Designing a nanobody against the UPF0235 protein CU100_00970

This site on CU100_00970, a UPF0235 protein from Phyllobacterium, poses a problem of mixed chemistry. One helix sets charged glutamates beside leucine and alanines, while a nearby strand and loops add aromatic, aliphatic and acidic groups. A binder has to cover the nonpolar surface without stranding charges away from water.

Target sequence: MALWFREELDGIILFVRLTPRSAKDAIKGIKAAESGRYHLQVRVRAVPEDGKANLALVRLLSKWLDVAVRDMTIVSGATSRLKHIKISGDAEELALKLAALAPPET

Starting nanobody: EVQLVESGGGLVQTGGSLRLSCTASGSEPSTRTVGWYRQVPGTQYELVAGILKRNRLKYEDSVKGRFTISRDNAKNTLYLQMNSLKPEDTGMYYCAGYNPDQGFVSWGQGTQVTVSS

Backbone model:
């Protein structure tokens, strides 16, 4: 079970590894963490202070998924690189949108 | 294992039409949530159209009214009818299926669509 998100009744839980202080805001694909769980790799320019990196992460995902920022909540890992983000909405529609963030290998 | 094979791409003039097909082979039924995606070189992939459970259809705003997604479960084939094509529709088109228990089952190799001015 190497999924980087899971469905819930009112949305999905997305597993993210965030790298702040990067040269660009970018989504870098899927990798396994030490726990064996897979995470979407995300880089943001923002510094990891005063919630700036978390806000940048949510804004970047909001743009790519076409989902309002208010429908996204960091439910685990607010001060950690490894985060769980609740995204509210139709779980199947969200799953289809998420596929575009992890394209086939190039 | 499930293999997806896209076909039907090609070169077409602005205003033209193409019909893409995606045929699945393997042991699992094609009742899952499925979609067509496209990539313009140098950009990320985007969802073009999808079929969700209970045959609900979703389209990217820029293709609504021009593209039609459909499925023939007896043939394990997903279709994308593309009408009134524009140069911005140019890209590599992929189909993919989603199963909540397994994640994304597979992606095809893609079929190129090129729309000339």
């Amino acid at each position: 079970m190497a999924l980087w998100f899971r469905e819930e009744l009112d949305g999905i839980i997305l597993f993210v590894r965030l790298t702040p202080r990067s040269a660009k805001d970018a989504i870098k694909g899927i990798k396994a963490a030490e726990s064996g769980r897979y995470h979407l790799q995300v880089r943001v320019r923002a510094v990891p202070e005063d919630g700036k990196a978390n806000l940048a992460l949510v804004r970047l995902l909001s743009k790519w998924l076409d989902v309002a920022v208010r429908d996204m909540t960091i439910v685990s890992g607010a001060t950690s690189r490894l985060k769980h983000i609740k995204i509210s909405g139709d779980a199947e529609e969200l799953a289809l949108k998420l596929a575009a963030l992890a394209p086939p290998e190039t | 294992e499930v293999q997806l094979v896209e076909s039907g791409g090609g070169l077409v003039q602005t205003g033209g039409s193409l019909r893409l097909s995606c045929t699945a082979s393997g042991s699992e039924p094609s009742t899952r949530t499925v979609g067509w995606y496209r990539q313009v070189p140098g950009t990320q992939y985007e969802l073009v159209a999808g079929i969700l459970k209970r045959n609900r259809l979703k389209y990217e705003d820029s293709v609504k009214g021009r593209f039609t997604i459909s499925r023939d479960n007896a043939k394990n084939t997903l279709y994308l009818q593309m009408n009134s094509l524009k140069p911005e529709d140019t890209g590599m088109y992929y189909c993919a299926g989603y199963n909540p228990d397994q994640g994304f089952v597979s992606w095809g190799q893609g079929t190129q669509v090129t729309v000339s001015s």

Every structure and binding outcome here comes from a structure prediction model, and none has been measured in an experiment. Residues are numbered sequentially along each chain, not by an antibody scheme. All changes are in the nanobody, and each step begins from the running best, which at first is the starting design.

1. What happens with glutamate in place of Leu52? This CDR2 leucine rests against Glu92, Glu93 and Leu96 on the target helix. Prediction: the change is expected to reduce affinity sharply, and it is dropped. No reliable binding arrangement emerges. A likely reason is that it puts a negative charge beside two others while removing a nonpolar partner for target Leu96.

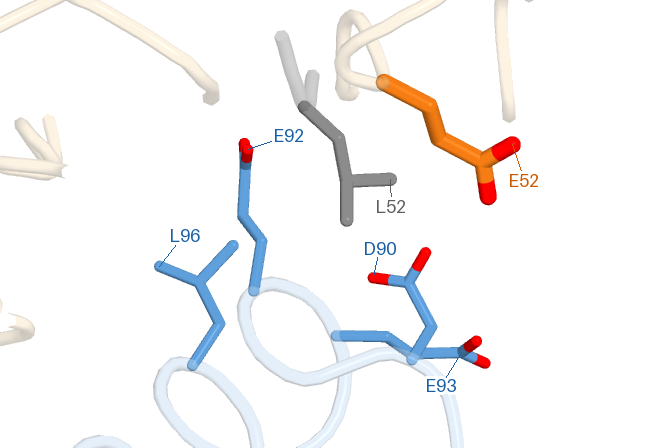
Glutamate (orange) in place of Leu52 (gray), with target Asp90, Glu92, Glu93 and Leu96 in blue. Each close-up shows one of several predicted models, with close polar atoms joined by dashes; only those that persist from model to model count as bonds in the text.

2. How does histidine in place of Leu52 fare against the same three helix residues? Prediction: the design underperforms in silico by a wide margin, so leucine stays. Again the nanobody cannot be placed with confidence. Histidine is not acidic, which suggests that shape or polarity matters here as well as charge.

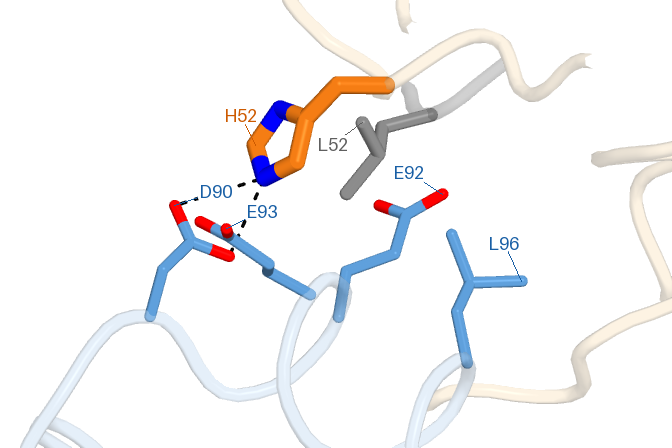
Histidine in place of Leu52, with target Asp90, Glu92, Glu93 and Leu96.

3. What about glutamine in place of Leu52, again where the leucine meets target Glu92, Glu93 and Leu96? Prediction: predicted affinity decreases, and the starting design remains the running best. Glutamine still touches target Glu93 and Leu96 but loses Glu92. A flexible, neutral amide probably fits the space, yet covers nonpolar surface less well than leucine.

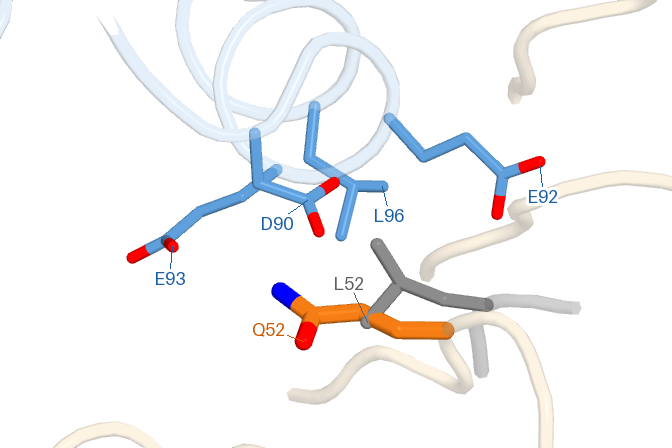
Glutamine in place of Leu52, with target Asp90, Glu92, Glu93 and Leu96.

4. What follows from arginine in place of Gly103, a CDR3 residue that only grazes target Leu3? Prediction: predicted affinity is about the same, and glycine is kept. The arginine lies against target Leu3, and their backbones share a hydrogen bond. Nanobody Tyr98 also reaches that leucine, and nanobody Val105 bonds to the backbone of target Met1. However, nanobody Phe104 leaves target Phe5 and Ala99 for Met1, so gains and losses may cancel.

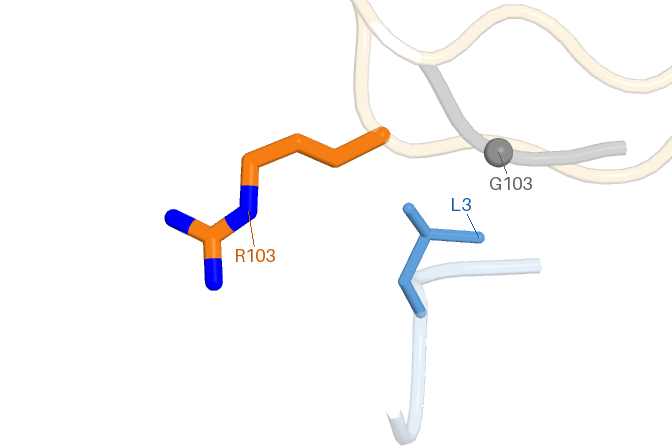
Arginine in place of Gly103, with target Leu3.

5. What is the effect of lysine in place of Arg56, isoleucine in place of Tyr98 and threonine in place of Phe104? In CDR2, Arg56 forms salt bridges with target Asp90 and Glu92. In CDR3, Tyr98 touches target Phe5 and Ala95 and hydrogen bonds to Glu7, while Phe104 touches target Phe5 and Ala99. Prediction: the set is predicted to stabilize the complex and becomes the running best. The nanobody shifts, so that its Lys56 pairs with target Glu93, its Ile98 covers target Ala95, Leu96 and Ala99, and its Thr104 meets target Met1. Its Pro100 gains a backbone hydrogen bond with target Glu7, although its Asp101 now sits near that like charge. Isoleucine plausibly suits the nonpolar helix face, but no single change can be credited.

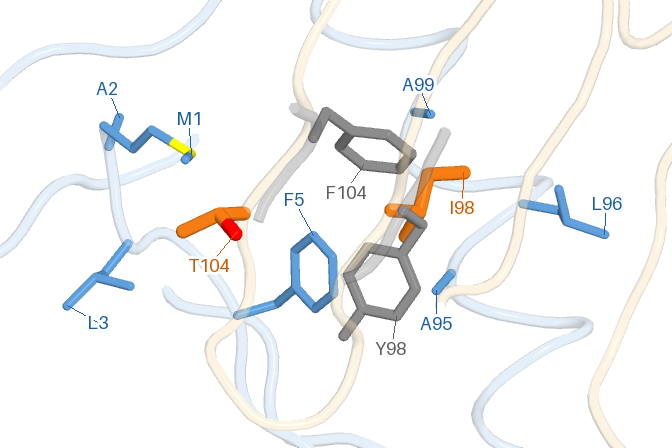
Isoleucine in place of Tyr98 and threonine in place of Phe104, with target Met1, Phe5, Ala95, Leu96 and Ala99.

6. What comes of tyrosine in place of Arg54, a CDR2 residue with no lasting hold on the target? Prediction: the design performs about equally in silico, and arginine stays. Tyrosine finds no regular partner either, which probably explains why exchanging a charge for a ring matters so little.

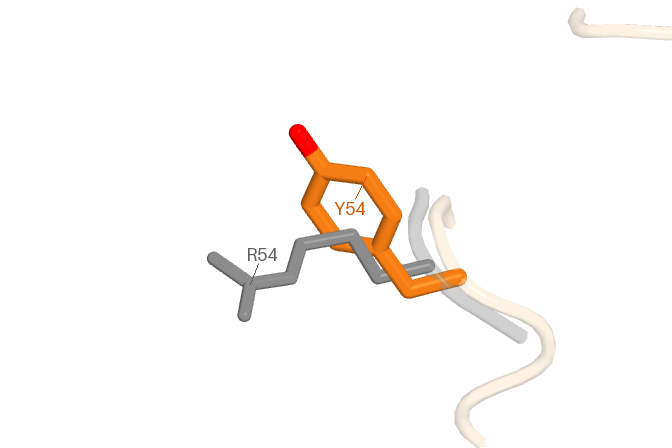
Tyrosine in place of Arg54, with no target residue near enough to draw.

7. How does the complex respond to tyrosine in place of Ile98 and tryptophan in place of Ser106? The isoleucine covers target Ala95, Leu96 and Ala99, and the serine, also in CDR3, just brushes target Met1. Prediction: the pair is predicted to destabilize the complex greatly and is discarded. Tyrosine returns to target Phe5, Glu7 and Ala95, while tryptophan makes no consistent contact. Nanobody Pro100 loses its backbone bond to target Glu7 and its contact with Ala95. The tyrosine may displace the loop, though the two changes are not tested separately.

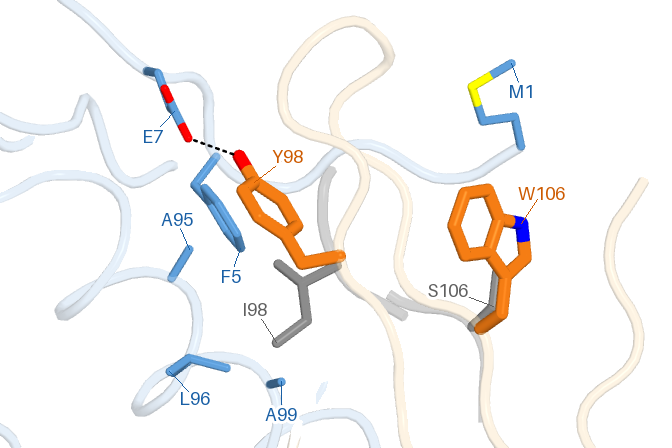
Tyrosine in place of Ile98 and tryptophan in place of Ser106, with target Met1, Phe5, Glu7, Ala95, Leu96 and Ala99.

8. What does arginine in place of Gly103 do now that the glycine makes backbone hydrogen bonds with target Trp4 and Phe5? Prediction: it is expected to reduce affinity and is not kept. The backbone pairing moves to target Leu3, and the side chain approaches target Arg6 and Arg37. Despite some new contacts elsewhere, nanobody Pro100 lets go of target Glu7 and Ala95. Charge repulsion may contribute, and the contrast with step 4 could reflect the loss of contacts that the starting design never had.

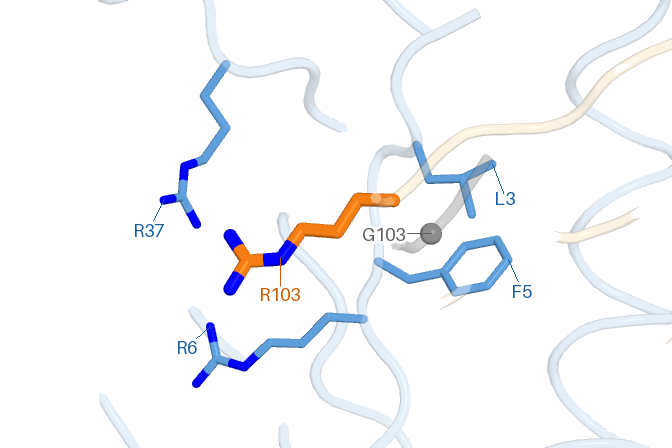
Arginine in place of Gly103, with target Leu3, Phe5, Arg6 and Arg37.

9. What results from tryptophan in place of Leu52 and methionine in place of Ile98? The leucine touches target Glu92, Glu93 and Leu96, and the isoleucine touches target Ala95, Leu96 and Ala99. Prediction: predicted affinity decreases steeply, and the running best stands. The modelled complex is too uncertain for contacts to be read. Steps 1 to 3 make the loss of leucine a suspect, but methionine may share the blame.

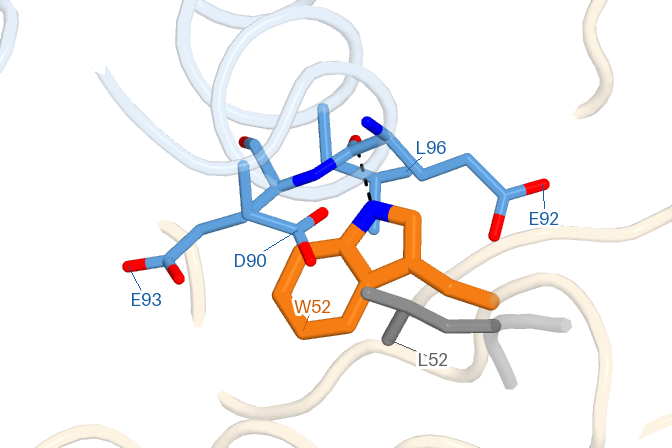
Tryptophan in place of Leu52, with target Asp90, Glu92, Glu93 and Leu96.

10. What happens in CDR3 with phenylalanine in place of Pro100 and arginine in place of Asp101? The proline touches target Glu92 and Ala95 and bonds to the backbone of Glu7, whose charge lies close to the aspartate. Prediction: this design outperforms the running best in silico and replaces it. The new ring spans the target's strand and helix, touching Phe5, Glu7, Ala91, Glu92 and Ala95, while arginine has no steady partner. Nanobody Gly103 trades a backbone bond with target Trp4 for one with Leu3, and nanobody Val105 gains one with target Met1. Broader packing, relief of repulsion or both could be responsible.

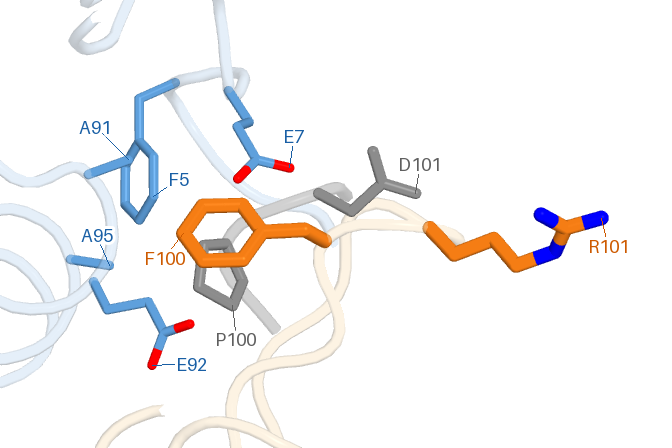
Phenylalanine in place of Pro100 and arginine in place of Asp101, with target Phe5, Glu7, Ala91, Glu92 and Ala95.

11. How does leucine in place of Val105 fare? This CDR3 valine touches target Met1 and Leu3 and bonds to the backbone of the former. Prediction: the change is expected to enhance affinity and is carried forward. Leucine keeps the backbone bond and nestles against target Met1, Trp4 and Ala99. Its extra reach probably lets it fill nonpolar space between the target's N-terminal segment and helix.

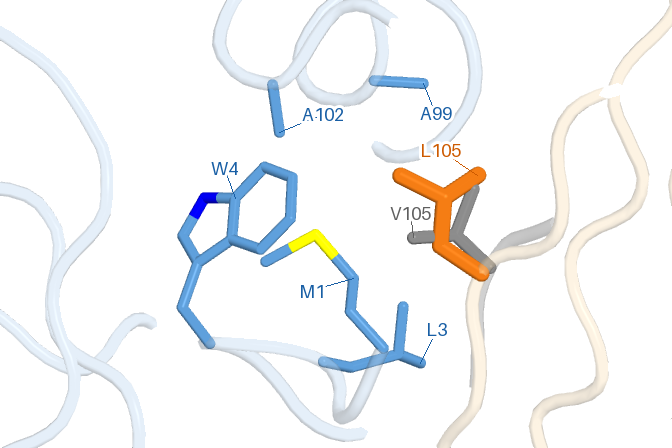
Leucine in place of Val105, with target Met1, Leu3, Trp4, Ala99 and Ala102.

12. What about alanine in place of Ile98, tyrosine in place of Phe100 and valine in place of Leu105? The isoleucine now touches target Leu3, Ala95 and Leu96, the phenylalanine spans strand and helix, and the leucine meets target Met1, Trp4 and Ala99. Prediction: the set is predicted to destabilize the complex severely and is rejected. Alanine reaches only target Ala95. Tyrosine gains a backbone bond with target Glu7 but loses Phe5 and Ala95, and valine keeps only target Ala99. Thinner nonpolar packing across CDR3 is the likely cause, along with lost backbone bonds to target Met1 and Leu3.

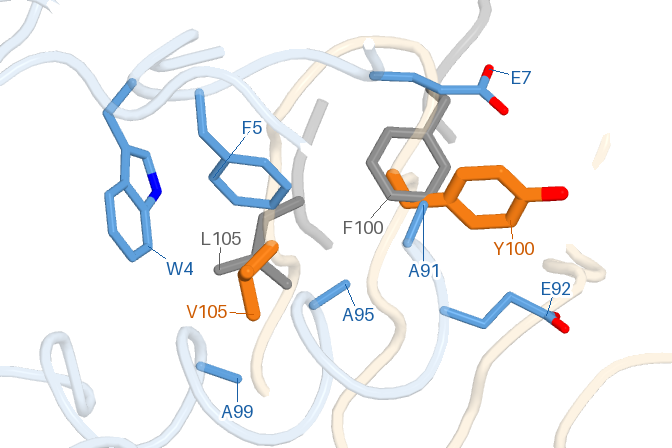
Tyrosine in place of Phe100 and valine in place of Leu105, with target Trp4, Phe5, Glu7, Ala95 and Ala99.

13. What follows from proline in place of Thr33 and methionine in place of Gly103? The CDR1 threonine hydrogen bonds to target Glu92 and touches Leu96, while the glycine pairs with the backbone of target Leu3. Prediction: predicted affinity hardly moves, and neither change is adopted. Proline touches both helix residues but lacks the hydrogen bond. Methionine keeps the backbone pairing and adds contacts with target Leu3, Arg6 and Phe15. The effects could be small or could offset each other.

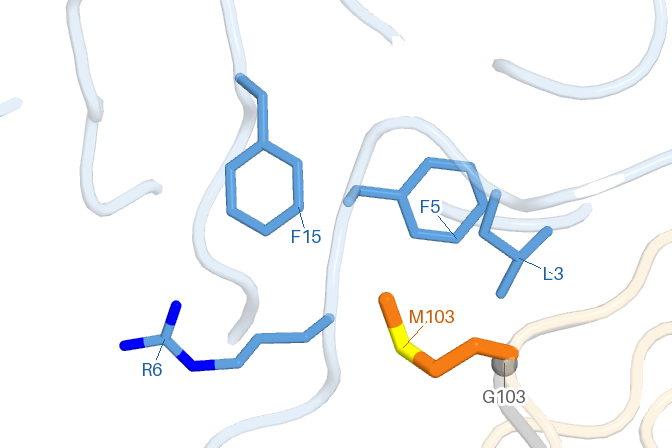
Methionine in place of Gly103, with target Leu3, Phe5, Arg6 and Phe15.

14. What does methionine in place of Gly103 do alone, at that backbone link to target Leu3? Prediction: it roughly matches the running best in silico, so glycine stays. The link persists, and the side chain again lies on target Leu3, Arg6 and Phe15, contacts that bring no evident benefit. By inference, the proline in step 13 also has little effect.

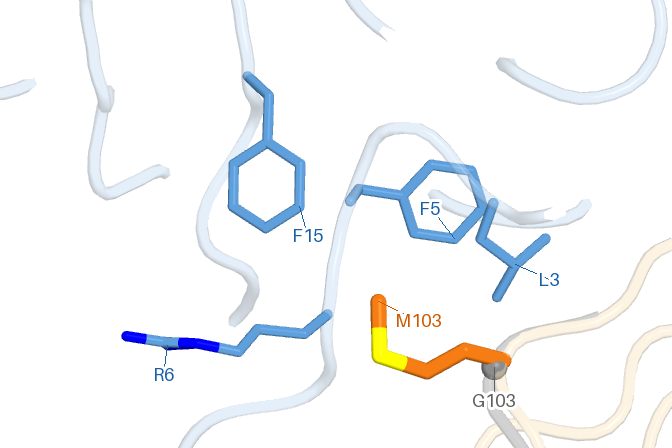
Methionine in place of Gly103, beside target Leu3, Phe5, Arg6 and Phe15.

15. What comes of combining tyrosine in place of Arg54 with methionine in place of Gly103? The arginine has no regular partner, and the glycine bonds to the backbone of target Leu3. Prediction: expected affinity is essentially unchanged, as is the running best. Tyrosine stays unengaged, methionine repeats its contacts, and nanobody Tyr45 regains target Ala100. Two individually neutral changes appear to be neutral together too.

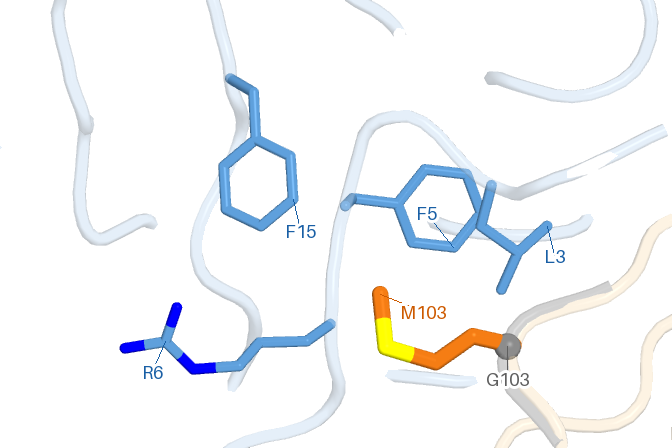
Methionine in place of Gly103, shown with target Leu3, Phe5, Arg6 and Phe15.

16. What is the effect of serine in place of Thr33 and valine in place of Leu105? The threonine engages target Glu92 and Leu96, and the leucine touches target Met1, Trp4 and Ala99. Prediction: the design underperforms in silico and is set aside. Serine retains the hydrogen bond to target Glu92 but no longer packs against it. Valine falls back to target Met1 and Leu3. Since this reverses step 11, the shorter valine may be enough to explain the loss.

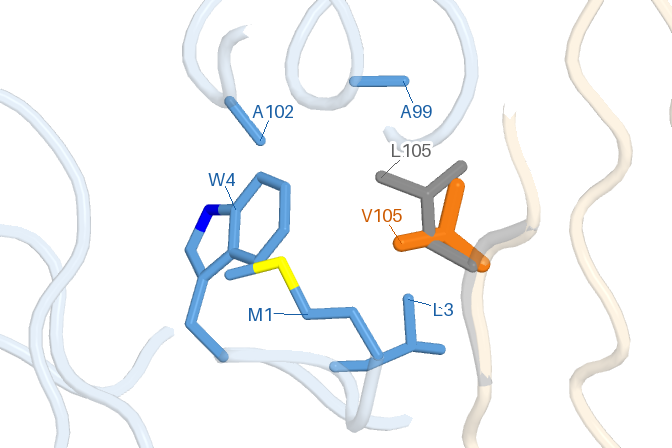
Valine in place of Leu105, with target Met1, Leu3, Trp4, Ala99 and Ala102.

17. How does the complex respond to leucine in place of Thr33, glutamate in place of Gly103 and tryptophan in place of Thr104? Thr33 engages target Glu92 and Leu96, Gly103 bonds to the backbone of target Leu3, and Thr104 lightly brushes target Met1 and Leu3. Prediction: predicted affinity decreases, and none of the changes is kept. Glutamate forms salt bridges with target Arg6 and Arg37, and tryptophan meets target Met1 and Ala2, but leucine makes no lasting contact. Nanobody Ile98 loses target Leu3 and Leu96, and nanobody Phe100 loses target Phe5. The new interactions seem not to repay the disturbed packing.

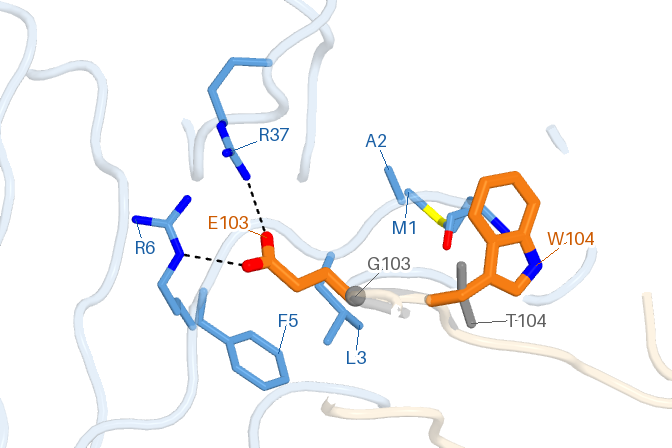
Glutamate in place of Gly103 and tryptophan in place of Thr104, with target Met1, Ala2, Leu3, Arg6 and Arg37.

The best design overall comes from step 11 and far outperforms the start in silico. It carries Lys56, Ile98 and Thr104 from step 5, Phe100 and Arg101 from step 10, and Leu105.

Final nanobody: EVQLVESGGGLVQTGGSLRLSCTASGSEPSTRTVGWYRQVPGTQYELVAGILKRNKLKYEDSVKGRFTISRDNAKNTLYLQMNSLKPEDTGMYYCAGINFRQGTLSWGQGTQVTVSS

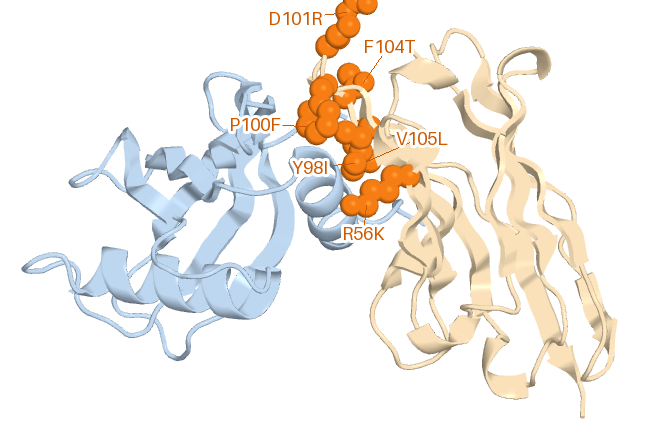
The final complex, with the target pale blue, the nanobody pale orange and the side chains that differ from the start as orange spheres.

What does this target want from a binder? The predictions favor nonpolar coverage of its helix and N-terminal segment. On the nanobody, that means leucine at 52 against target Leu96, and leucine at 105 reaching target Trp4 and Ala99, both supported by single changes. Isoleucine at 98 on the helix and phenylalanine at 100 between helix and strand also appear in the favored designs, though their evidence comes from combined changes. Nanobody framework residues Tyr37, Tyr45, Leu47, Tyr94 and Trp107, never varied here, extend the coverage from target Leu96 to Pro104.

Around this core, the favored model supplies polar partners. Nanobody Lys53 pairs with target Glu7, nanobody Lys56 and Lys58 pair with target Glu93, and the CDR3 backbone at 103 and 105 bonds to target Leu3 and Met1. Nanobody Thr33 hydrogen bonds to target Glu92, although proline seems tolerated there, as are tyrosine at 54 and methionine at 103.

The predictions argue against polar or acidic side chains at nanobody position 52, against shrinking the nonpolar side chains of CDR3, and against adding bulk or charge where it pulls that loop from its existing contacts.